A tyrosine stands in the middle of this site on the sporulation protein YqfC from Eubacteriales, offering a binder both an aromatic ring and the backbone groups of a strand. Acidic residues lie close by, and a second, partly hydrophobic strand completes the surface. The binder is an antibody Fv. All structures and binding effects described here are computed predictions, not measurements.

The target sequence, possibly one domain of the protein: MLQFPETALSKSAQMEIMGNREITLDGSQGVLEYSEDCIKINAGRMVLKFSGRGLTLKCLSGESLAIEGFLTGIEFLT

The starting Fv: VH: DVKLQESGGGLVQPGGSLKLSCAASGFTFSSYAMSWVRQTPEKRLEWVAYIRSDGDTTYYPDTVKGRFTISRDNAKNTLYLQMNSLKEDTAMYYCARLYSGDSRVGGFAVWGAGTTVTVSS VL: DIQMTQSPSSLSASLGGKVTITCKASQDILKILAWYQHKPGKGPRLLIHYASTLEPGIPSRFSGSGSGRDYSFSISNLEPEDIATYYCLQTLTSYTFGGGTKLEIK

In silico complex, binder last:
Amino acid sequence: MLQFPETALSKSAQMEIMGNREITLDGSQGVLEYSEDCIKINAGRMVLKFSGRGLTLKCLSGESLAIEGFLTGIEFLT
Amino acid sequence: DVKLQESGGGLVQPGGSLKLSCAASGFTFSSYAMSWVRQTPEKRLEWVAYIRSDGDTTYYPDTVKGRFTISRDNAKNTLYLQMNSLKEDTAMYYCARLYSGDSRVGGFAVWGAGTTVTVSS
Amino acid sequence: DIQMTQSPSSLSASLGGKVTITCKASQDILKILAWYQHKPGKGPRLLIHYASTLEPGIPSRFSGSGSGRDYSFSISNLEPEDIATYYCLQTLTSYTFGGGTKLEIK
């Protein structure tokens, strides 16, 4: 089995999506925008844009956070 | 020249009502969420109301919910605060513009000089 | 709800000196914190947003730092115009100001 460099793997954002009500994100490097209908997160090489209604942010640990609410879209902005 | 100017403060009896206004100029008013923030006699700053740029969504802390109503008229570039059932609400009231659109990530970027509301028995 | 504990409540320092004010949040606020200067007769003035981003027109002798729950604000090379009360503000959940720090210069 090939061993990957940890720095290369740790730089990739990872998301877990639970229906359209919750996304957990590991790899957040900053919050660029935060309103109830739009959240933008700096995920390193890209910006992640979450669209919806009633959106809130919750800190989980370190670079991990949760986006909760009614999600209608996810955009990957480069 | 970006400017916010509050008016409508004054002396009011407990249980009374008062409506504050805030005139905005020098920026596209309809593009920004707005808020009211007050400074108490103890010099604490307290947020009291928020309204989105389109006027359709409002938020209040529990201390004023049900008594205060924030509204806006985007055609007149004016923000309002209707205050009812006044009690421990003596403060300097500030009109404030959010930093960027409706986003929380900048807090309140532009403030007026405030208008004083005094509730006395 | 998030509580903000700002310290100290007042301080006195010499011209040309440096002061540091701290704010501690009751939970991680993801750097969504701002610093304000407030002088009598005027509205508060935004100095710093997102913990460390200095606003246009604010002198570089003002600075902010921090992450998680712990945030600091510093003024170096103190000038007479810096006499004011300073506040932090978190905006992650609702809007909560710190209790304020009154700065005097002797």

Numbering is sequential along each chain rather than by an antibody scheme. Binder residues are marked VH or VL, and unmarked residues belong to the target.

The tyrosine is Tyr34, on the strand from Gly30 to Ser35. VH Ser103, Arg104 and Val105 of CDR-H3 lie against this strand, and VL Leu92 meets Tyr34 as well. VL Ile32 and VL Tyr50 contact Val31. In the loop that follows the strand, Glu36 and Asp37 face VH Arg52, Thr57 and Tyr59 of CDR-H2. The second strand, Leu57 to Cys59, faces CDR-L1. Each mutant is made from the baseline, the best design so far, and compared with it.

VL Asp28Ser+Thr93Asp is computed to be favorable. VL Ser28 rests against Cys59 as the aspartate did, while VL position 93, in CDR-L3, has no lasting contact with the target before or after. A neutral side chain may sit more comfortably beside the cysteine, but the contacts do not explain the gain, and neither replacement can be credited alone. Both enter the baseline.

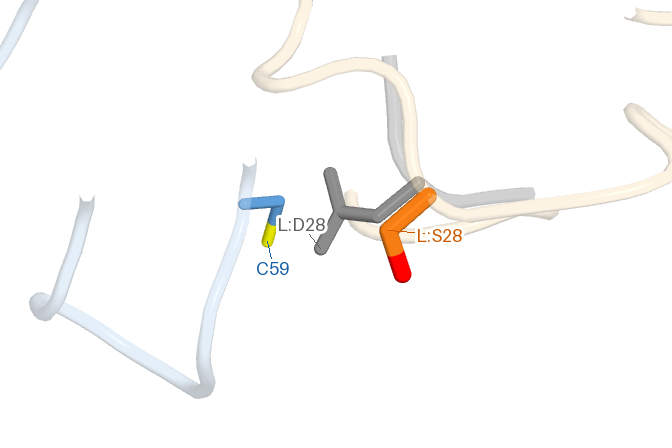
VL Asp28Ser beside Cys59, with the old side chain in gray, the new one in orange and the target in blue. Each close-up shows one of several predicted models, with close polar atoms joined by dashes; only those that persist from model to model count as bonds in the text.

VL Tyr50Arg+Leu92Met scores about level with the baseline and is not kept. VL Tyr50, in CDR-L2, packs against Gly30 and Val31 and hydrogen-bonds to the Val31 backbone, whereas the arginine only grazes Val31 and Leu32. VL Met92 gives up the leucine's packing and backbone hydrogen bond with Tyr34 and lies along Leu57, Lys58 and Cys59. Elsewhere, VH Val105 gains Leu32 and VL Leu30 gains Leu65, so new packing may offset the losses.

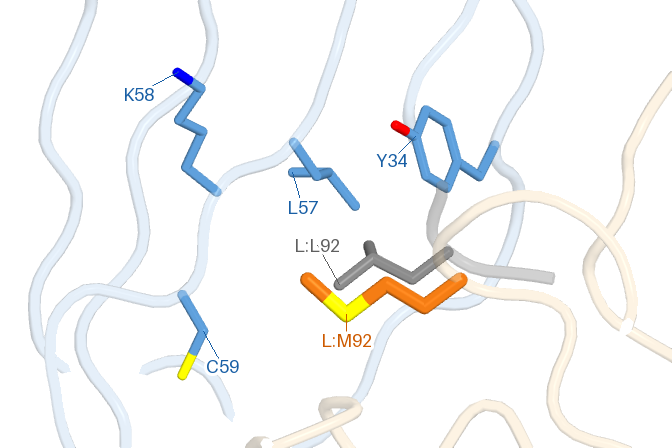
VL Leu92Met with Tyr34, Leu57, Lys58 and Cys59.

VH Ser103Val is predicted to bind far worse. Valine still packs against Glu33, but the serine's hydrogen bond to the Tyr34 backbone is gone. The likely difficulty is a branched, nonpolar side chain placed where the edge of a strand offers a polar partner.

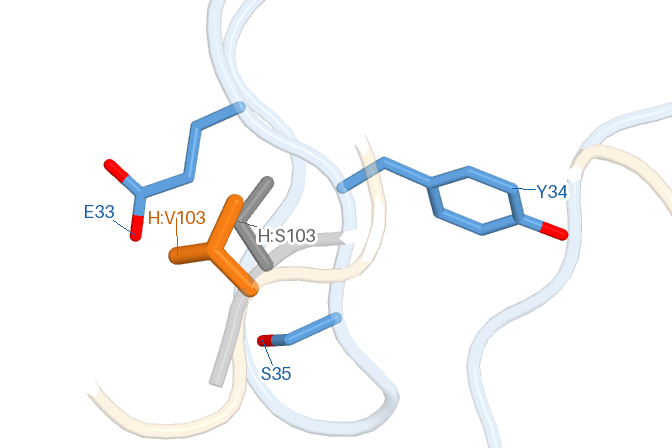
VH Ser103Val with Glu33, Tyr34 and Ser35.

With VH Ser103Asn+Arg104Ser, the modelled interaction gets much weaker. In the baseline, both VH residues hydrogen-bond to the Tyr34 backbone, and the arginine also packs against that tyrosine. The mutant has no reliable predicted placement on the target, so its contacts cannot be read, and this result alone cannot divide the loss between the replacements.

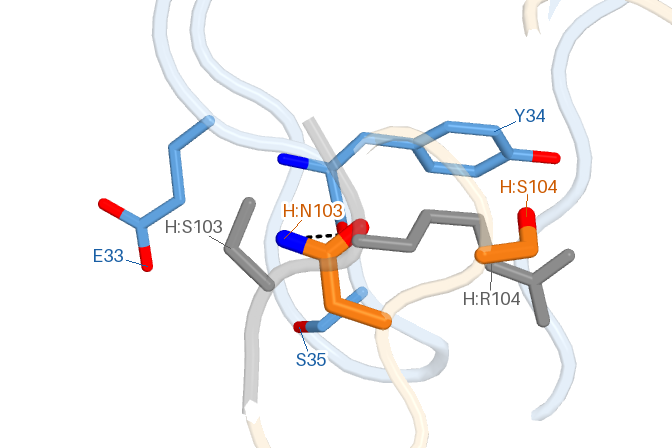
VH Ser103Asn+Arg104Ser with Glu33, Tyr34 and Ser35.

VH Arg104Ser on its own scores far below the baseline. The main-chain hydrogen bond with Tyr34 survives, and the serine adds another to the same backbone, but the packing against Tyr34 disappears. A positive charge is also removed from the neighborhood of Glu33, Glu36 and Asp37. The extra hydrogen bond apparently cannot stand in for a long, basic side chain.

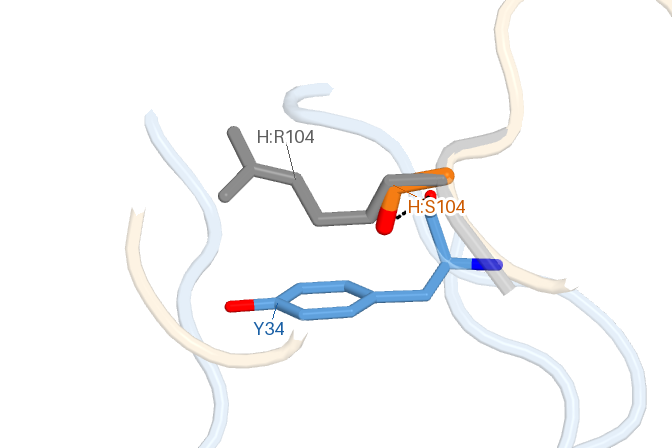
VH Arg104Ser beside Tyr34.

VL Tyr50His is computed to be unfavorable. Histidine keeps the Gly30 contact and the hydrogen bond to the Val31 backbone, but no longer packs against Val31. VL Leu92 also loses its backbone hydrogen bond to Tyr34, while VH Val105 picks up Leu32 and VL Leu30 picks up Leu65. The shorter side chain may keep its polar contact at the price of a poorer fit around it.

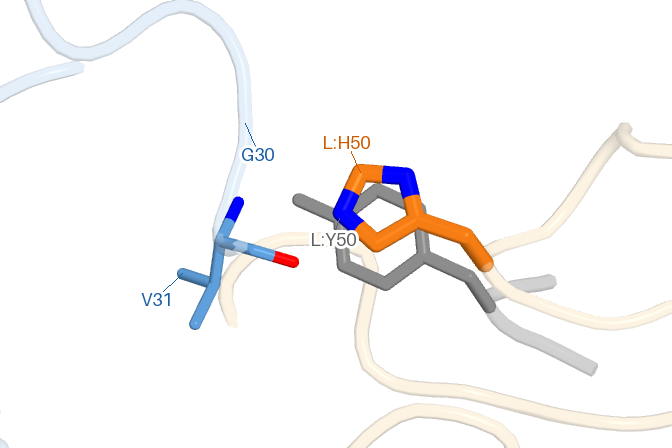
VL Tyr50His with Gly30 and Val31.

VL Leu30Tyr is predicted to be very harmful. The leucine, in CDR-L1, packs against Leu57 and Cys59. Tyrosine keeps Cys59, reaches Val31 and Leu65, and both packs against and hydrogen-bonds to the target's Ser28, but it leaves Leu57. The wider reach does not pay, probably because a large, flat ring fits this hydrophobic spot less well than a compact aliphatic group.

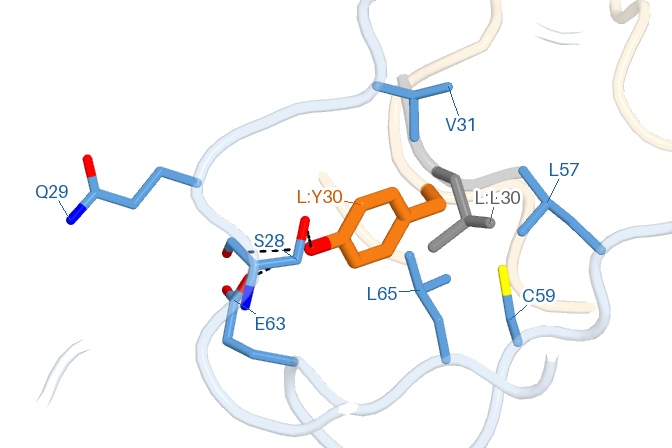
VL Leu30Tyr among the target's Ser28, Val31, Leu57, Cys59 and Leu65.

VH Arg104Tyr + VL Tyr50Ile is predicted to bind worse. VH Tyr104 preserves the main-chain hydrogen bond and packing with Tyr34 and extends to Ser35. VL Ile50 only brushes Val31, with no side-chain group to bond to its backbone, and VH Arg52 stops packing against Glu36. The loss is smaller than with VH Arg104Ser, hinting that a ring can do part of the arginine's job, though the paired replacement leaves this uncertain.

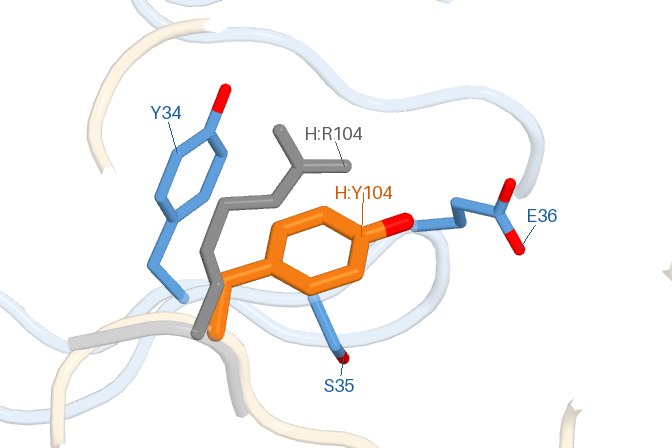
VH Arg104Tyr with Tyr34, Ser35 and Glu36.

VH Ser103Pro is computed to be strongly unfavorable, and the model finds no dependable way to seat the Fv. Proline has neither a hydroxyl nor a backbone NH to donate to Tyr34. Its ring also restricts the main chain, which could distort CDR-H3 just where it meets the strand.

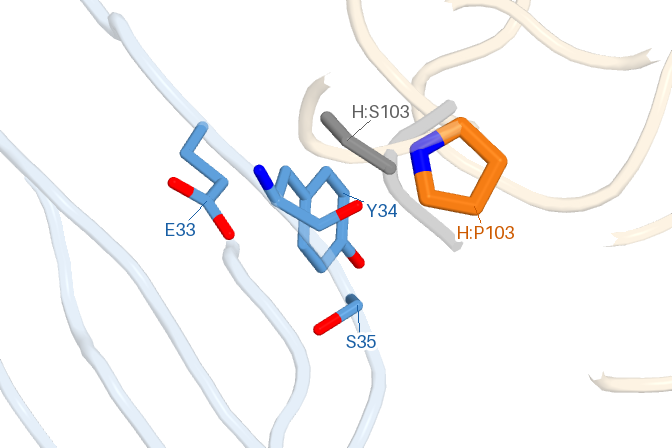
VH Ser103Pro laid onto the baseline's pose, with Glu33, Tyr34 and Ser35.

VH Asp56Ile is predicted to be harmless but no real help, and the baseline stays as it is. Although the position lies in CDR-H2, neither side chain makes a persistent contact with the target. That presumably explains why exchanging a charge for a hydrophobic group matters so little.

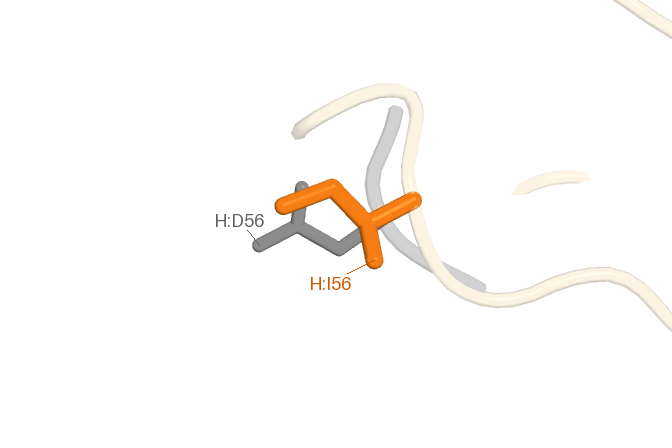
VH Asp56Ile, with no target residue near enough to be drawn.

With VL Leu30Phe, the modelled interaction gets weaker. Phenylalanine holds on to Cys59 and meets Glu63, Ser64 and Leu65, but like tyrosine it gives up Leu57. The two results suggest that aromatic bulk is a poor fit here. Tyrosine's larger penalty may reflect the additional need to accommodate its hydroxyl.

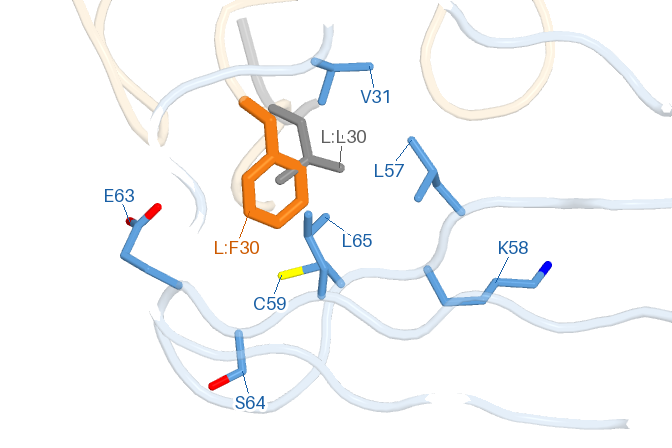
VL Leu30Phe with Leu57, Cys59, Glu63, Ser64 and Leu65.

VH Arg104Leu is predicted to bind much worse. Leucine retains both the main-chain hydrogen bond and the packing with Tyr34, so the contacts do not account for the drop. By inference, the arginine supplies something beyond nonpolar contact, perhaps its flat guanidinium group or a longer-range attraction to the acidic site.

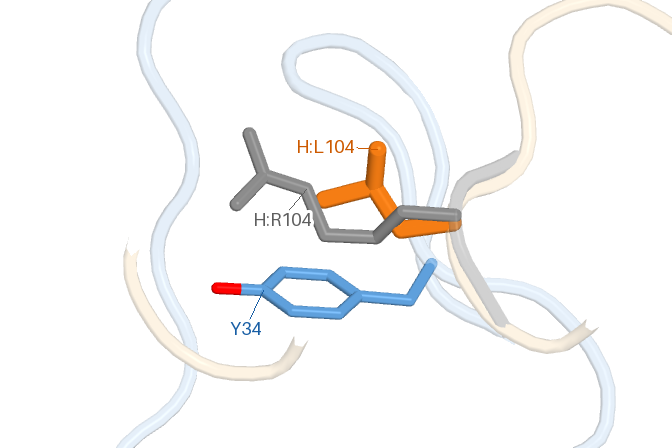
VH Arg104Leu beside Tyr34.

VH Thr57Tyr scores above the baseline. Threonine both hydrogen-bonds to Glu36 and packs against it, whereas tyrosine only packs. VH Arg52 loses its own packing against Glu36 but keeps its salt bridges. The contacts give no clear reason for the gain, though a broad ring may cover the glutamate's methylene groups well enough to outweigh an exposed hydrogen bond. This mutant becomes the baseline.

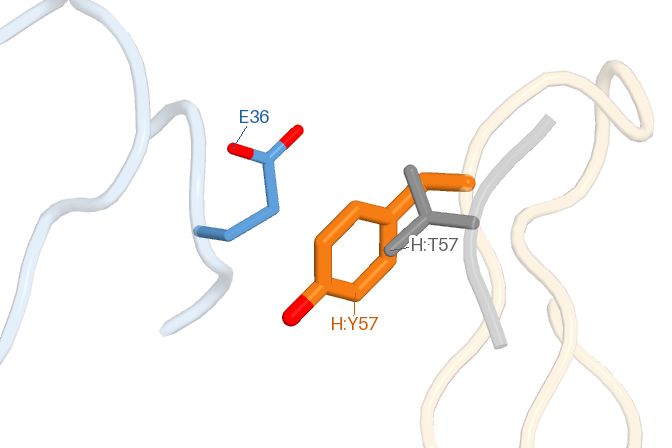
VH Thr57Tyr beside Glu36.

VH Val105Arg + VL Tyr50Asn is predicted to be highly harmful. VH Val105 packs against Glu33 and Tyr34, but the arginine moves to Val31 and Leu32, packing against them and hydrogen-bonding to their backbone. VL Asn50 loses the tyrosine's bond to Val31 and makes no stable contact, and VH Ser103 no longer packs against Glu33. The new bonds seem a poor trade for the close fit around Glu33 and Tyr34, although either replacement could be responsible.

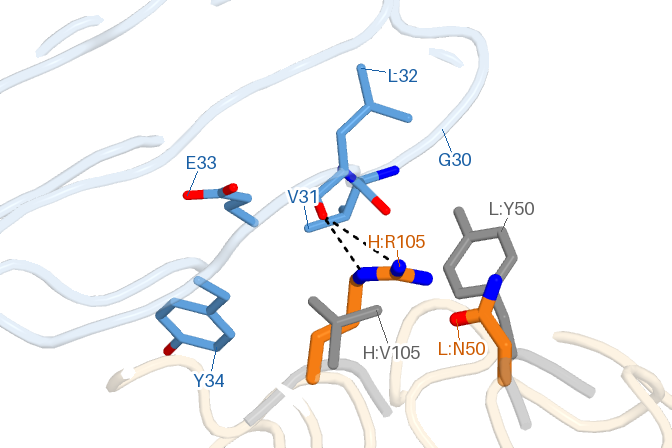
VH Val105Arg + VL Tyr50Asn along the strand from Gly30 to Tyr34.

VH Arg104Gln scores well below the baseline, by a large margin, and the Fv shifts on the target. The glutamine loses the main-chain hydrogen bond and packing with Tyr34 and makes only glancing contact with Leu57, Lys58 and Cys59. Length and polarity are evidently not enough. Like serine, leucine and tyrosine, glutamine lacks the charged guanidinium group, the most plausible common cause.

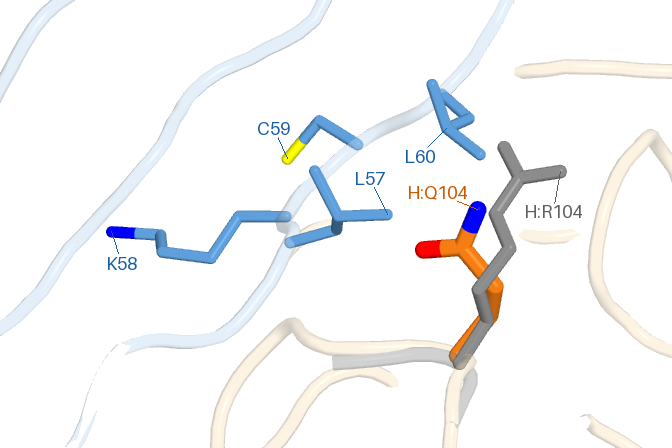
VH Arg104Gln with Leu57, Lys58, Cys59 and Leu60, the old binder laid onto the new pose.

With VH Ser103Tyr, the modelled interaction gets far weaker, and no trustworthy arrangement of the complex emerges. Tyrosine has a hydroxyl, but carries it much farther from the main chain than serine does. Together with the other replacements here, this suggests a tight space beside Glu33 and Tyr34 that suits only a small hydrogen-bonding residue.

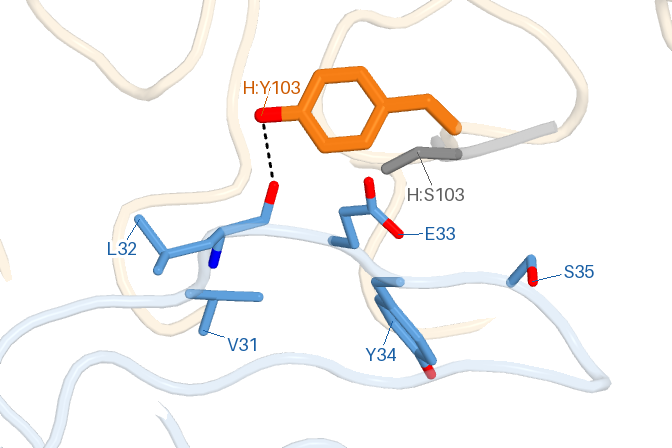
VH Ser103Tyr along the strand from Val31 to Ser35.

VL Tyr50Trp is predicted to bind worse. The indole lies against Gly30, but the hydrogen bond to the Val31 backbone is lost. Neither a larger ring nor histidine's smaller one matches tyrosine, which points to its particular shape and reach. The bond itself is not indispensable, since the arginine mutant does without it and holds level in company with VL Met92.

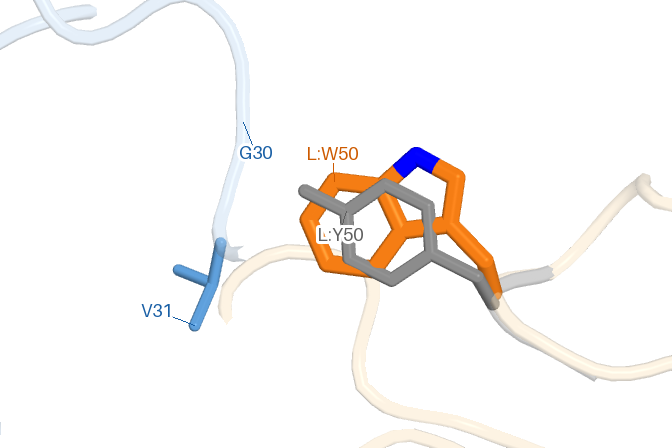
VL Tyr50Trp with Gly30 and Val31.

VH Arg52His is computed to be unfavorable. Arginine forms salt bridges with Glu36 and Asp37, whereas the shorter, mostly neutral histidine scarcely reaches Asp37. Other residues take up Glu36: VH Tyr59 packs against it and hydrogen-bonds to it, and VH Arg104 forms a salt bridge. Meanwhile, VL Leu92 loses its contact with Leu57. The rearrangement apparently falls short of having one basic side chain span both carboxylates.

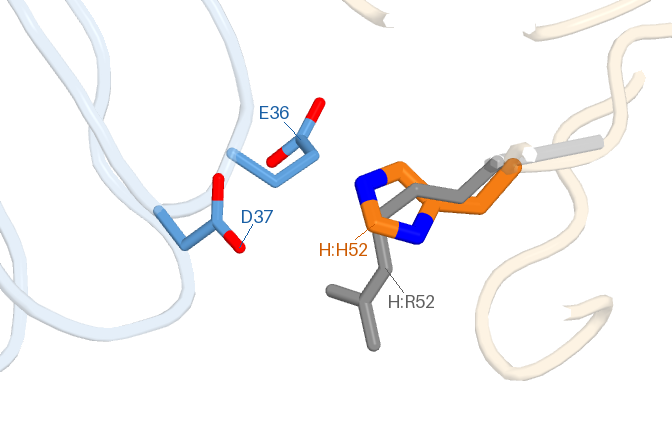
VH Arg52His with Glu36 and Asp37.

The best design overall carries VL Asp28Ser+Thr93Asp and VH Thr57Tyr. It is predicted to bind far better than the starting Fv, and its interface is modelled with confidence.

Its sequence: VH: DVKLQESGGGLVQPGGSLKLSCAASGFTFSSYAMSWVRQTPEKRLEWVAYIRSDGDYTYYPDTVKGRFTISRDNAKNTLYLQMNSLKEDTAMYYCARLYSGDSRVGGFAVWGAGTTVTVSS VL: DIQMTQSPSSLSASLGGKVTITCKASQSILKILAWYQHKPGKGPRLLIHYASTLEPGIPSRFSGSGSGRDYSFSISNLEPEDIATYYCLQTLDSYTFGGGTKLEIK

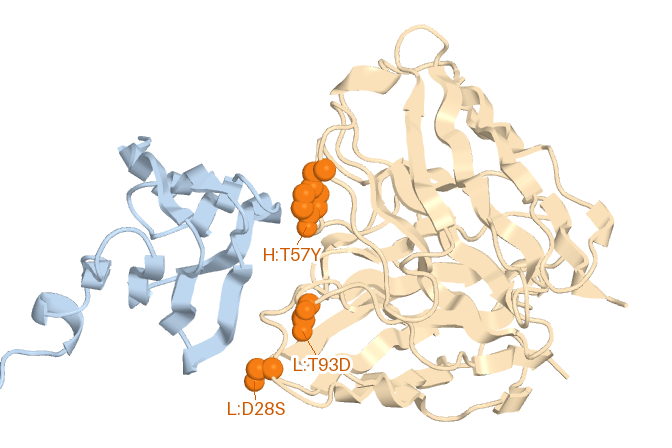
The final complex, with the target in pale blue, the binder in pale orange and the side chains that differ from the start as orange spheres.

The predictions favor a binder that holds the strand at Tyr34 through both backbone hydrogen bonds and packing. The most sensitive positions are VH 103, which calls for a small serine, and VH 104, which calls for arginine even when a substitute makes the same contacts. VH Val105, VL Ile32 and VL Leu92 add aliphatic packing around Tyr34, although none is tested alone.

At the acidic loop, the predictions favor arginine at VH 52 to pair with Glu36 and Asp37, and tyrosine at VH 57 to lie against Glu36. VH Asp102 remains close to the like charge of Asp37, with an untested effect. On the light chain, they favor tyrosine at VL 50 for the Val31 backbone, a compact leucine at VL 30 for Leu57 and Cys59, and serine at VL 28 together with aspartate at VL 93.

The replacements to avoid are those that crowd or stiffen VH 103, remove the arginine at VH 52 or VH 104, or put an aromatic ring at VL 30. On this target, additional contacts do not by themselves improve predicted binding, and they seem to count for less than the right size and charge at these few positions.